Engineer: The target is the VapC45 PIN like domain-containing protein from Micrococcaceae.

Target sequence: MKFLIDENEFKPLIDPLRMILPHYEFHHVYDLNLGGTLDLPLFSWMKDNRYTAIITQDGAQLDNRDERQALIESGTHWIGRKQLKNLAGMRLVSTAVATYVAAFPHILEELEQAIEPMLLRVMNVQAGKQERVKASPLRA

Starting minibinder: DLEAKLAETDDMSDKEFFKYVAELALEAFEEAEAKLKEAEEEGDEEGAEKEFAKFMGNMSILAEAMRRRHERSEERERQQ

A model of the two together, with the target as the first chain:
Amino acid sequence: MKFLIDENEFKPLIDPLRMILPHYEFHHVYDLNLGGTLDLPLFSWMKDNRYTAIITQDGAQLDNRDERQALIESGTHWIGRKQLKNLAGMRLVSTAVATYVAAFPHILEELEQAIEPMLLRVMNVQAGKQERVKASPLRA
Amino acid sequence: DLEAKLAETDDMSDKEFFKYVAELALEAFEEAEAKLKEAEEEGDEEGAEKEFAKFMGNMSILAEAMRRRHERSEERERQQ
Repeated sequence: MKFLIDENEFKPLIDPLRMILPHYEFHHVYDLNLGGTLDLPLFSWMKDNRYTAIITQDGAQLDNRDERQALIESGTHWIGRKQLKNLAGMRLVSTAVATYVAAFPHILEELEQAIEPMLLRVMNVQAGKQERVKASPLRA
Repeated sequence: DLEAKLAETDDMSDKEFFKYVAELALEAFEEAEAKLKEAEEEGDEEGAEKEFAKFMGNMSILAEAMRRRHERSEERERQQ
């Protein structure tokens, strides 16, 4: 499975994720020279390059009907978490790493069961012991 | 200690195991957060780096346990 980390997600997250989850591919848009690419061309590019899902903090993509439709047509799953404010440095990295480690088994289960493009909302570890991932079909 | 806890998971269903891994990750995060915050308040960069490295080690242990569980589940399915 290939995961594209959007420019709105913390780039220093990529190396920790690769180290901890070495059996999966994580690529950041900046490392692919895709920074600044608009969402519609980006989703089309992801389809052409066989990416499974986008990982982001950008909920605004889901507010736009054309962008939701483009995700559905690309066959790309959407994985998003709320942005955390007032964190920096090691605490920002540790928060993000813990969030994805706790969620990743549930993400994999949802993606393996999926028969259509899915919206996966990932709960930051600050949300406590609640559900780690809330899954629903993407709808335009 | 974390490896000892994980050694006792063989009888868990995959659903129970994923939930347990999430709980262990949350516990490790809470411990690391408290220690990183304390080191930050004291200006102890070396202590913060040590606590961060310990946290990353714990996350690697959890990720490896998750991988081994997935391999076990795939092997059982191939034998059916």

Analyst: Every structure here is computed, and every binding outcome is inferred from those predictions rather than measured.

Engineer: What happens with lysine in place of Phe55, in the binder's third helix?

Analyst: Predicted binding is far weaker. The phenylalanine rests against the target's Ser94, Val97 and Ala98, whereas the lysine variant has no reliable bound pose. Burying a charge on that largely nonpolar surface is probably costly. The starting design remains our reference.

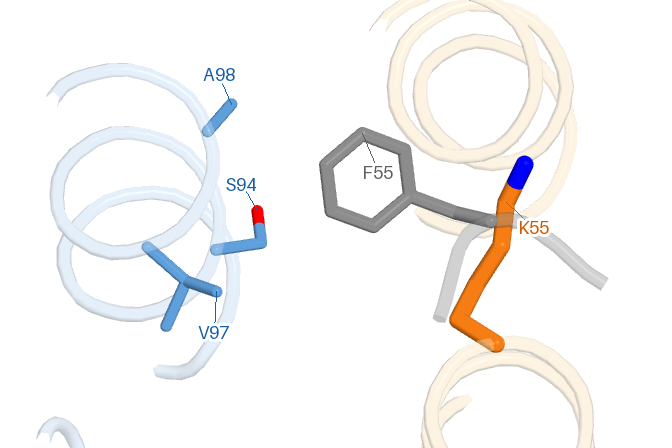
Lysine (orange) in place of binder Phe55 (gray), with target Ser94, Val97 and Ala98 (blue). Each close-up shows one of several predicted models, with close polar atoms joined by dashes; the text counts only contacts that most of the models share.

Engineer: And tyrosine in place of Phe18, in the binder's second helix?

Analyst: It ranks about level with the reference. The ring keeps target Pro105 and also reaches His106 and Glu109. The added hydroxyl seems tolerated, but the extra contacts bring no clear advantage, so phenylalanine stays.

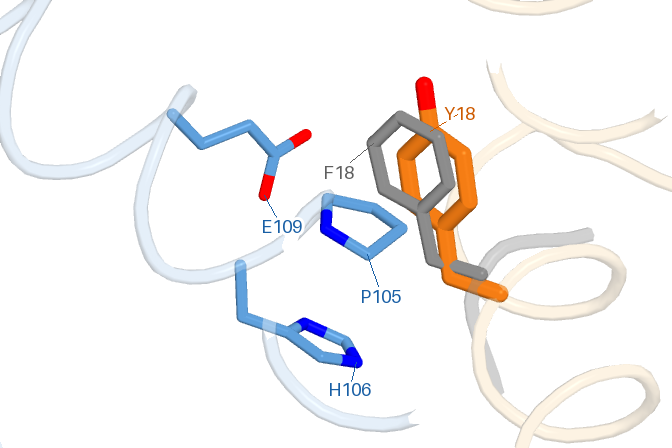
Tyrosine in place of binder Phe18, with target Pro105, His106 and Glu109.

Engineer: Further along that helix, what about aspartate in place of Glu33?

Analyst: That is predicted to boost binding. Either acid forms a salt bridge with target Arg91. With aspartate, binder Lys37 and Glu40 also lie against that arginine, although Glu40 gives up its own salt bridge. The shorter acid may let the helix settle more snugly around Arg91. This variant becomes the reference.

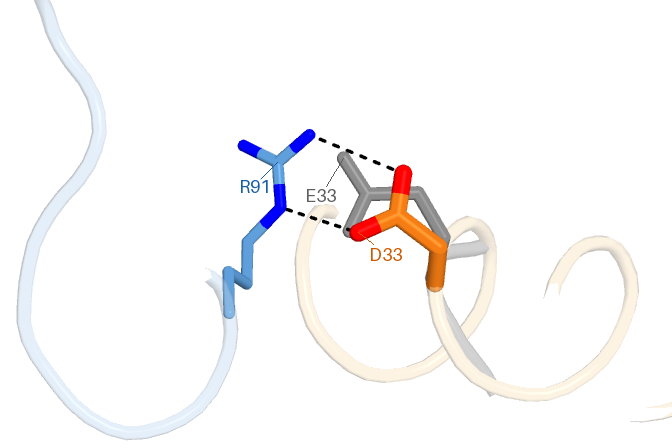
Aspartate in place of binder Glu33, with target Arg91.

Engineer: With Asp33 carried forward, how does methionine in place of Ala48 fare, in the third helix?

Analyst: The predicted effect is neutral. Alanine only grazes target Met90, and methionine makes fuller contact, but binder Leu36 loses touch with Met90. One nonpolar contact may simply replace another. The mutation is not kept.

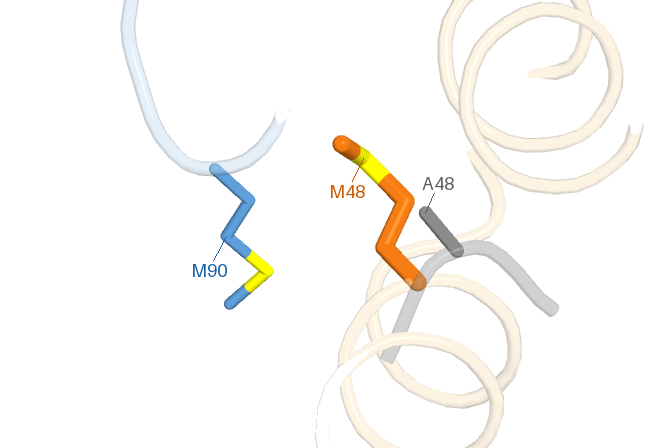
Methionine in place of binder Ala48, with target Met90.

Engineer: One helical turn along, what does tryptophan in place of Phe52 do?

Analyst: It ranks lower than the reference. Both rings cover target Met90, Val93 and Ser94, but the binder shifts. Its Phe18 and Lys19 gain contacts, while its Phe55 leaves target Ala98 and its Met56 leaves target Pro16 and Val97. The larger ring probably fits this patch less comfortably.

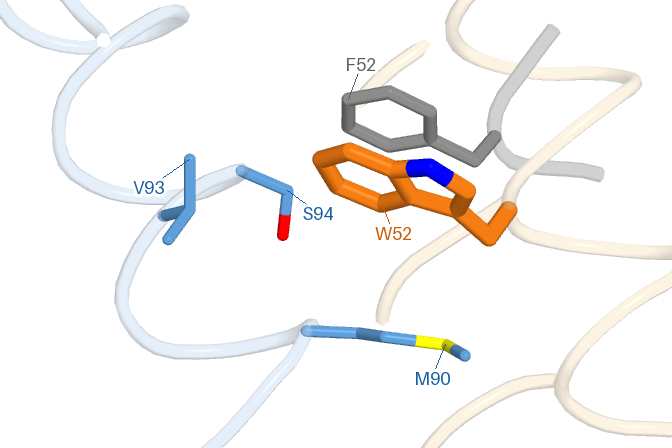
Tryptophan in place of binder Phe52, with target Met90, Val93 and Ser94.

Engineer: How about methionine in place of Phe55?

Analyst: The calculation strongly disfavors it. Methionine retains target Ser94 but misses Val97 and Ala98, and binder Arg67 loses target His23. Since both lysine and nonpolar methionine do poorly, the site seems to need the broad, rigid shape of the ring.

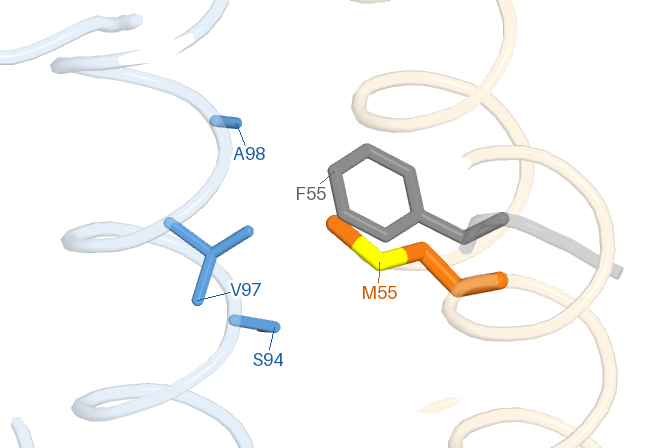
Methionine in place of binder Phe55, with target Ser94, Val97 and Ala98.

Engineer: What about glutamate in place of Asp10, in a binder loop?

Analyst: Predicted binding is essentially unchanged. Neither residue makes lasting contact with the target, so lengthening the side chain while keeping its charge presumably matters little. The reference stands.

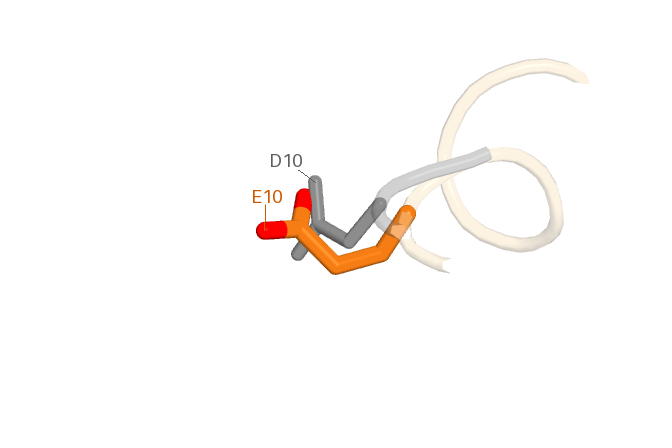
Glutamate in place of binder Asp10, with no target residue near enough to draw.

Engineer: And isoleucine in place of Phe29, in the second helix?

Analyst: The predicted effect is strongly negative. Phenylalanine spans target Ser94, Thr95, Ala98 and Val125, and with isoleucine the binder cannot be placed with confidence. A shorter, branched side chain probably cannot fill the same space, despite being hydrophobic.

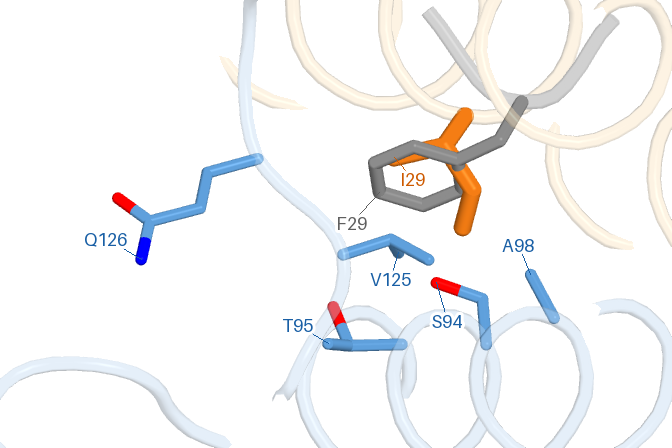
Isoleucine in place of binder Phe29, with target Ser94, Thr95, Ala98, Val125 and Gln126.

Engineer: In the same helix, what comes of arginine in place of Leu36?

Analyst: It is predicted to diminish binding sharply. Leucine sits against target Met90 and Arg91, while the variant finds no dependable pose. A likely reason is that arginine disrupts nonpolar packing and brings positive charge next to Arg91.

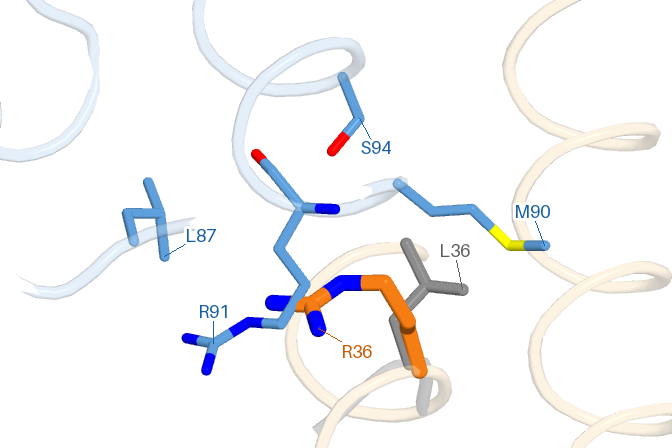
Arginine in place of binder Leu36, overlaid on the reference pose with target Leu87, Met90, Arg91 and Ser94.

Engineer: Back in the third helix, what about tryptophan in place of Ala48?

Analyst: This variant ranks far lower. Alanine just brushes target Met90, and with tryptophan no convincing complex emerges. Methionine is tolerated here, which suggests room for a flexible chain but not for a bulky, rigid ring.

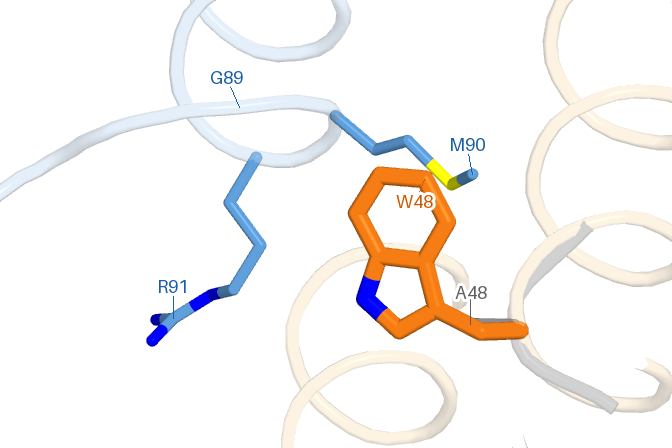
Tryptophan in place of binder Ala48, overlaid on the reference pose with target Gly89, Met90 and Arg91.

Engineer: How does tyrosine in place of Phe52 compare?

Analyst: It roughly ties with the reference and is not adopted. Tyrosine keeps the contacts with target Met90, Val93 and Ser94. The pose moves and binder Met56 loses target Pro16 and Val97, as with tryptophan, so those losses alone do not explain tryptophan's result. Ring size may be the distinction.

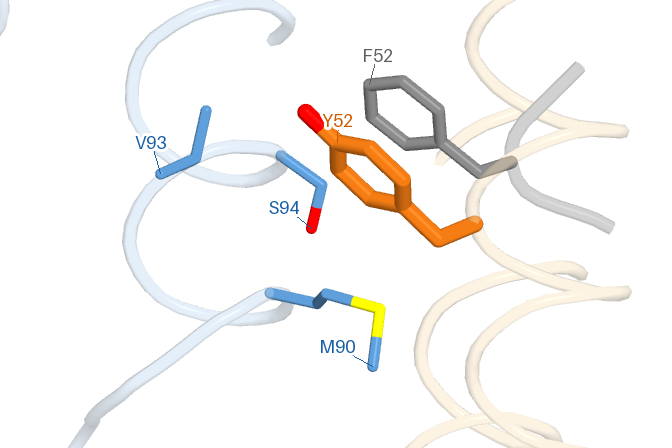
Tyrosine in place of binder Phe52, with target Met90, Val93 and Ser94.

Engineer: What about isoleucine in place of Lys37, in the second helix?

Analyst: The calculation has no real preference, so lysine stays. Both side chains lean on target Arg91, although the variant sheds some packing elsewhere. The positive charge at this binder position appears dispensable.

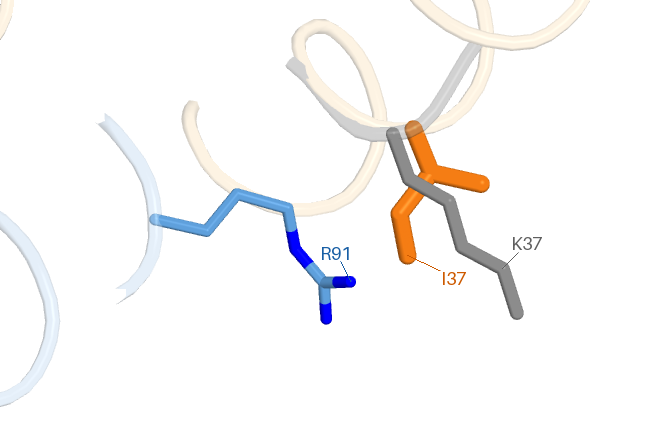
Isoleucine in place of binder Lys37, with target Arg91.

Engineer: And methionine in place of Glu40, a turn further on?

Analyst: Predicted binding holds steady. Methionine lies against target Arg91 just as glutamate does. In the reference, Glu40 has no salt bridge to that arginine, which may be why its charge is not missed. Glutamate is retained.

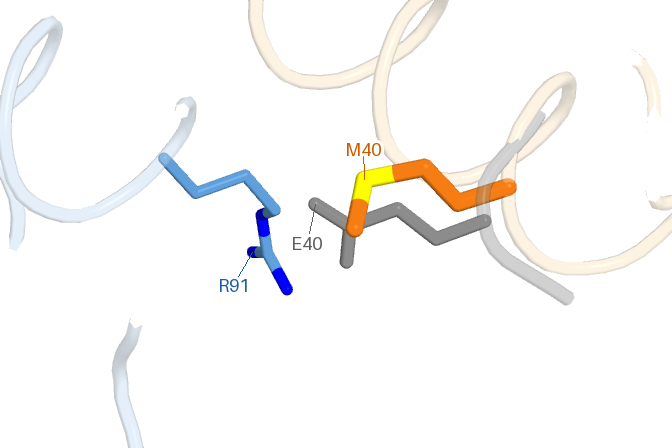
Methionine in place of binder Glu40, with target Arg91.

Engineer: In the third helix, what does lysine in place of Met59 do?

Analyst: It is heavily disfavored by the calculation. Methionine nestles among target Ile20, Val97, Ala98 and Val101. Lysine abandons these for target Pro16, and the binder shifts, losing some other packing while gaining contacts elsewhere. This hydrophobic patch probably offers nothing to compensate for a buried charge.

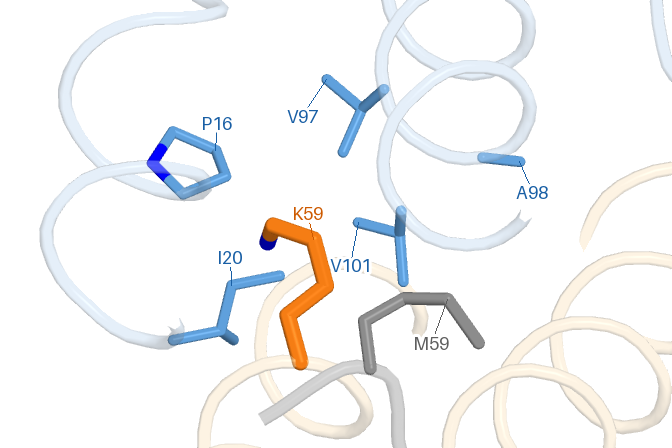
Lysine in place of binder Met59, with target Pro16, Ile20, Val97, Ala98 and Val101.

Engineer: What about arginine in place of Lys37?

Analyst: The ranking hardly moves, and the reference stands. Arginine maintains the contact with target Arg91 despite bringing like charges close together. Along with the isoleucine result, this suggests a permissive position, unlike neighbouring binder Leu36.

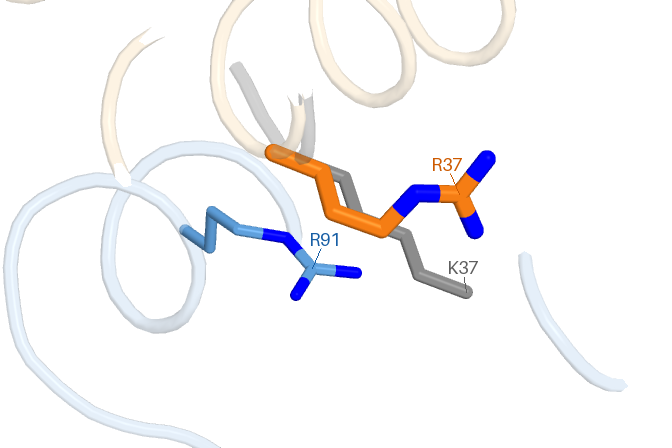
Arginine in place of binder Lys37, with target Arg91.

Engineer: Earlier in the second helix, how does leucine in place of Ala22 fare?

Analyst: Its predicted effect is negligible. Alanine touches target Ala102 and Arg132, whereas leucine keeps only Arg132, and binder Leu26 picks up target Lys129. The gain and loss may cancel. Alanine stays.

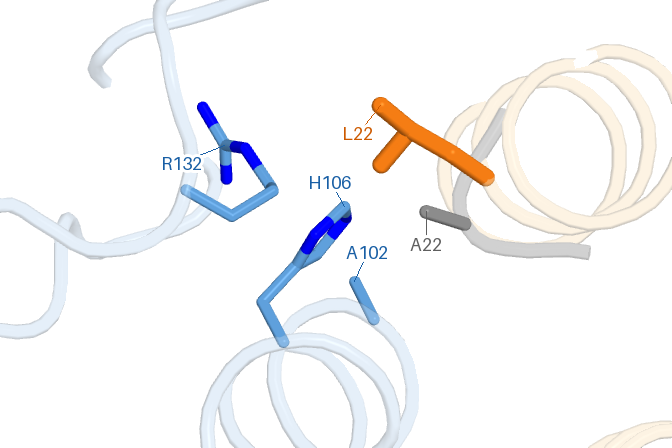
Leucine in place of binder Ala22, with target Ala102, His106 and Arg132.

Engineer: And valine in place of Leu62, in the third helix?

Analyst: Predicted binding is about the same. Leucine scarcely reaches target Val101, while valine makes firmer contact. This exchange of nonpolar side chains brings no evident benefit and is not carried forward.

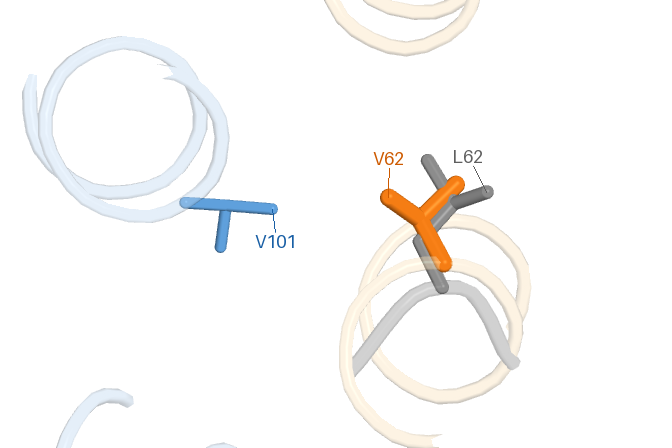
Valine in place of binder Leu62, with target Val101.

Engineer: Next to it, what happens with glycine in place of Ala63?

Analyst: Predicted binding is stronger, making this the new reference. Alanine rests on target Ile20, while glycine only skims Met19 and Ile20. The pose shifts, and binder Phe18 gains target Ile20, Leu21 and Phe104. Meanwhile, binder Leu36 loses target Met90, and binder Met59 loses target Ala98 and Val101. Glycine usually destabilizes helices, but removing the methyl group may permit better seating here. Other variants gain Phe18 contacts without benefit, so that explanation is tentative.

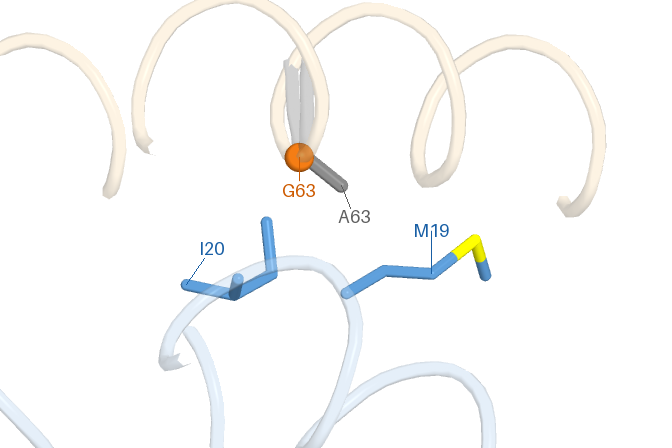
Glycine in place of binder Ala63, with the previous binder overlaid on the new pose beside target Met19 and Ile20.

Engineer: With Asp33 and Gly63 both present, what about leucine in place of Phe18?

Analyst: It ranks about equal and is not kept. Phenylalanine now contacts target Ile20, Leu21, Phe104, Pro105 and Leu108. Leucine retains only Pro105, which binder Lys19 also reaches. The contacts do not explain why losing so much packing costs so little.

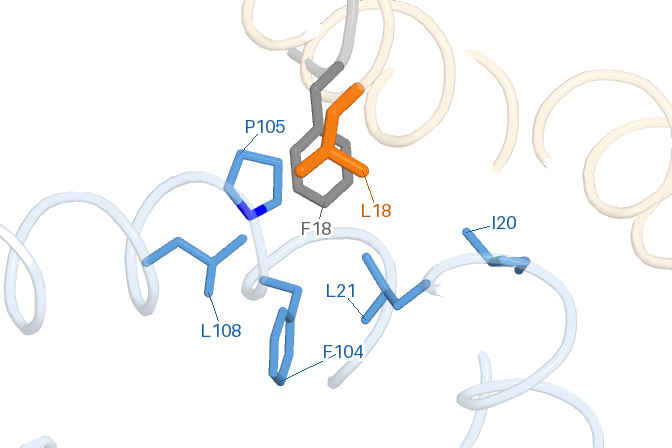
Leucine in place of binder Phe18, with target Ile20, Leu21, Phe104, Pro105 and Leu108.

Engineer: Which design comes out best overall?

Analyst: The one with aspartate in place of Glu33 and glycine in place of Ala63. It ranks far higher than the start, and its interface is predicted with confidence.

Its sequence: DLEAKLAETDDMSDKEFFKYVAELALEAFEEADAKLKEAEEEGDEEGAEKEFAKFMGNMSILGEAMRRRHERSEERERQQ

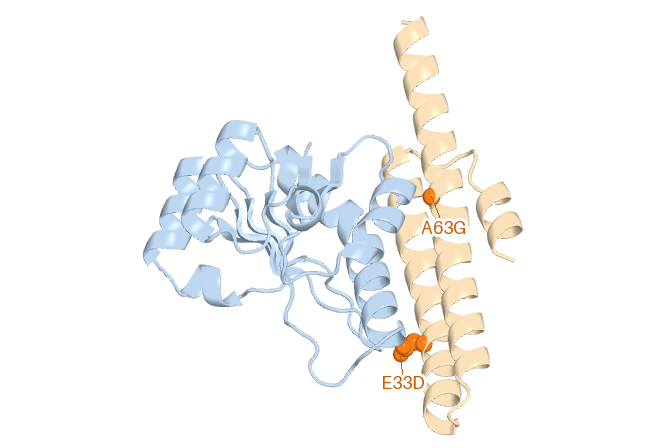
The whole final complex, with the target pale blue, the binder pale orange and the mutated positions, Asp33 and Gly63, as orange spheres.

Engineer: So what does this target want from a binder?

Analyst: The predictions favor hydrophobic coverage of the target's helical surface from Met90 to Ala102. Binder Phe29 and Phe55 appear central, with phenylalanine or tyrosine at position 52 and nonpolar side chains such as Leu36 and Met59 alongside. For the salt bridge to target Arg91, aspartate is favored over glutamate at binder position 33. Near target Ile20, glycine is favored over alanine at position 63. Binder positions 10, 18, 22, 37, 40 and 62 tolerate the mutations tried.

The predictions argue against positive charge at binder positions 36, 55 and 59, against trading the rings at 29 and 55 for smaller nonaromatic side chains, and against the bulk of tryptophan at 48 and 52.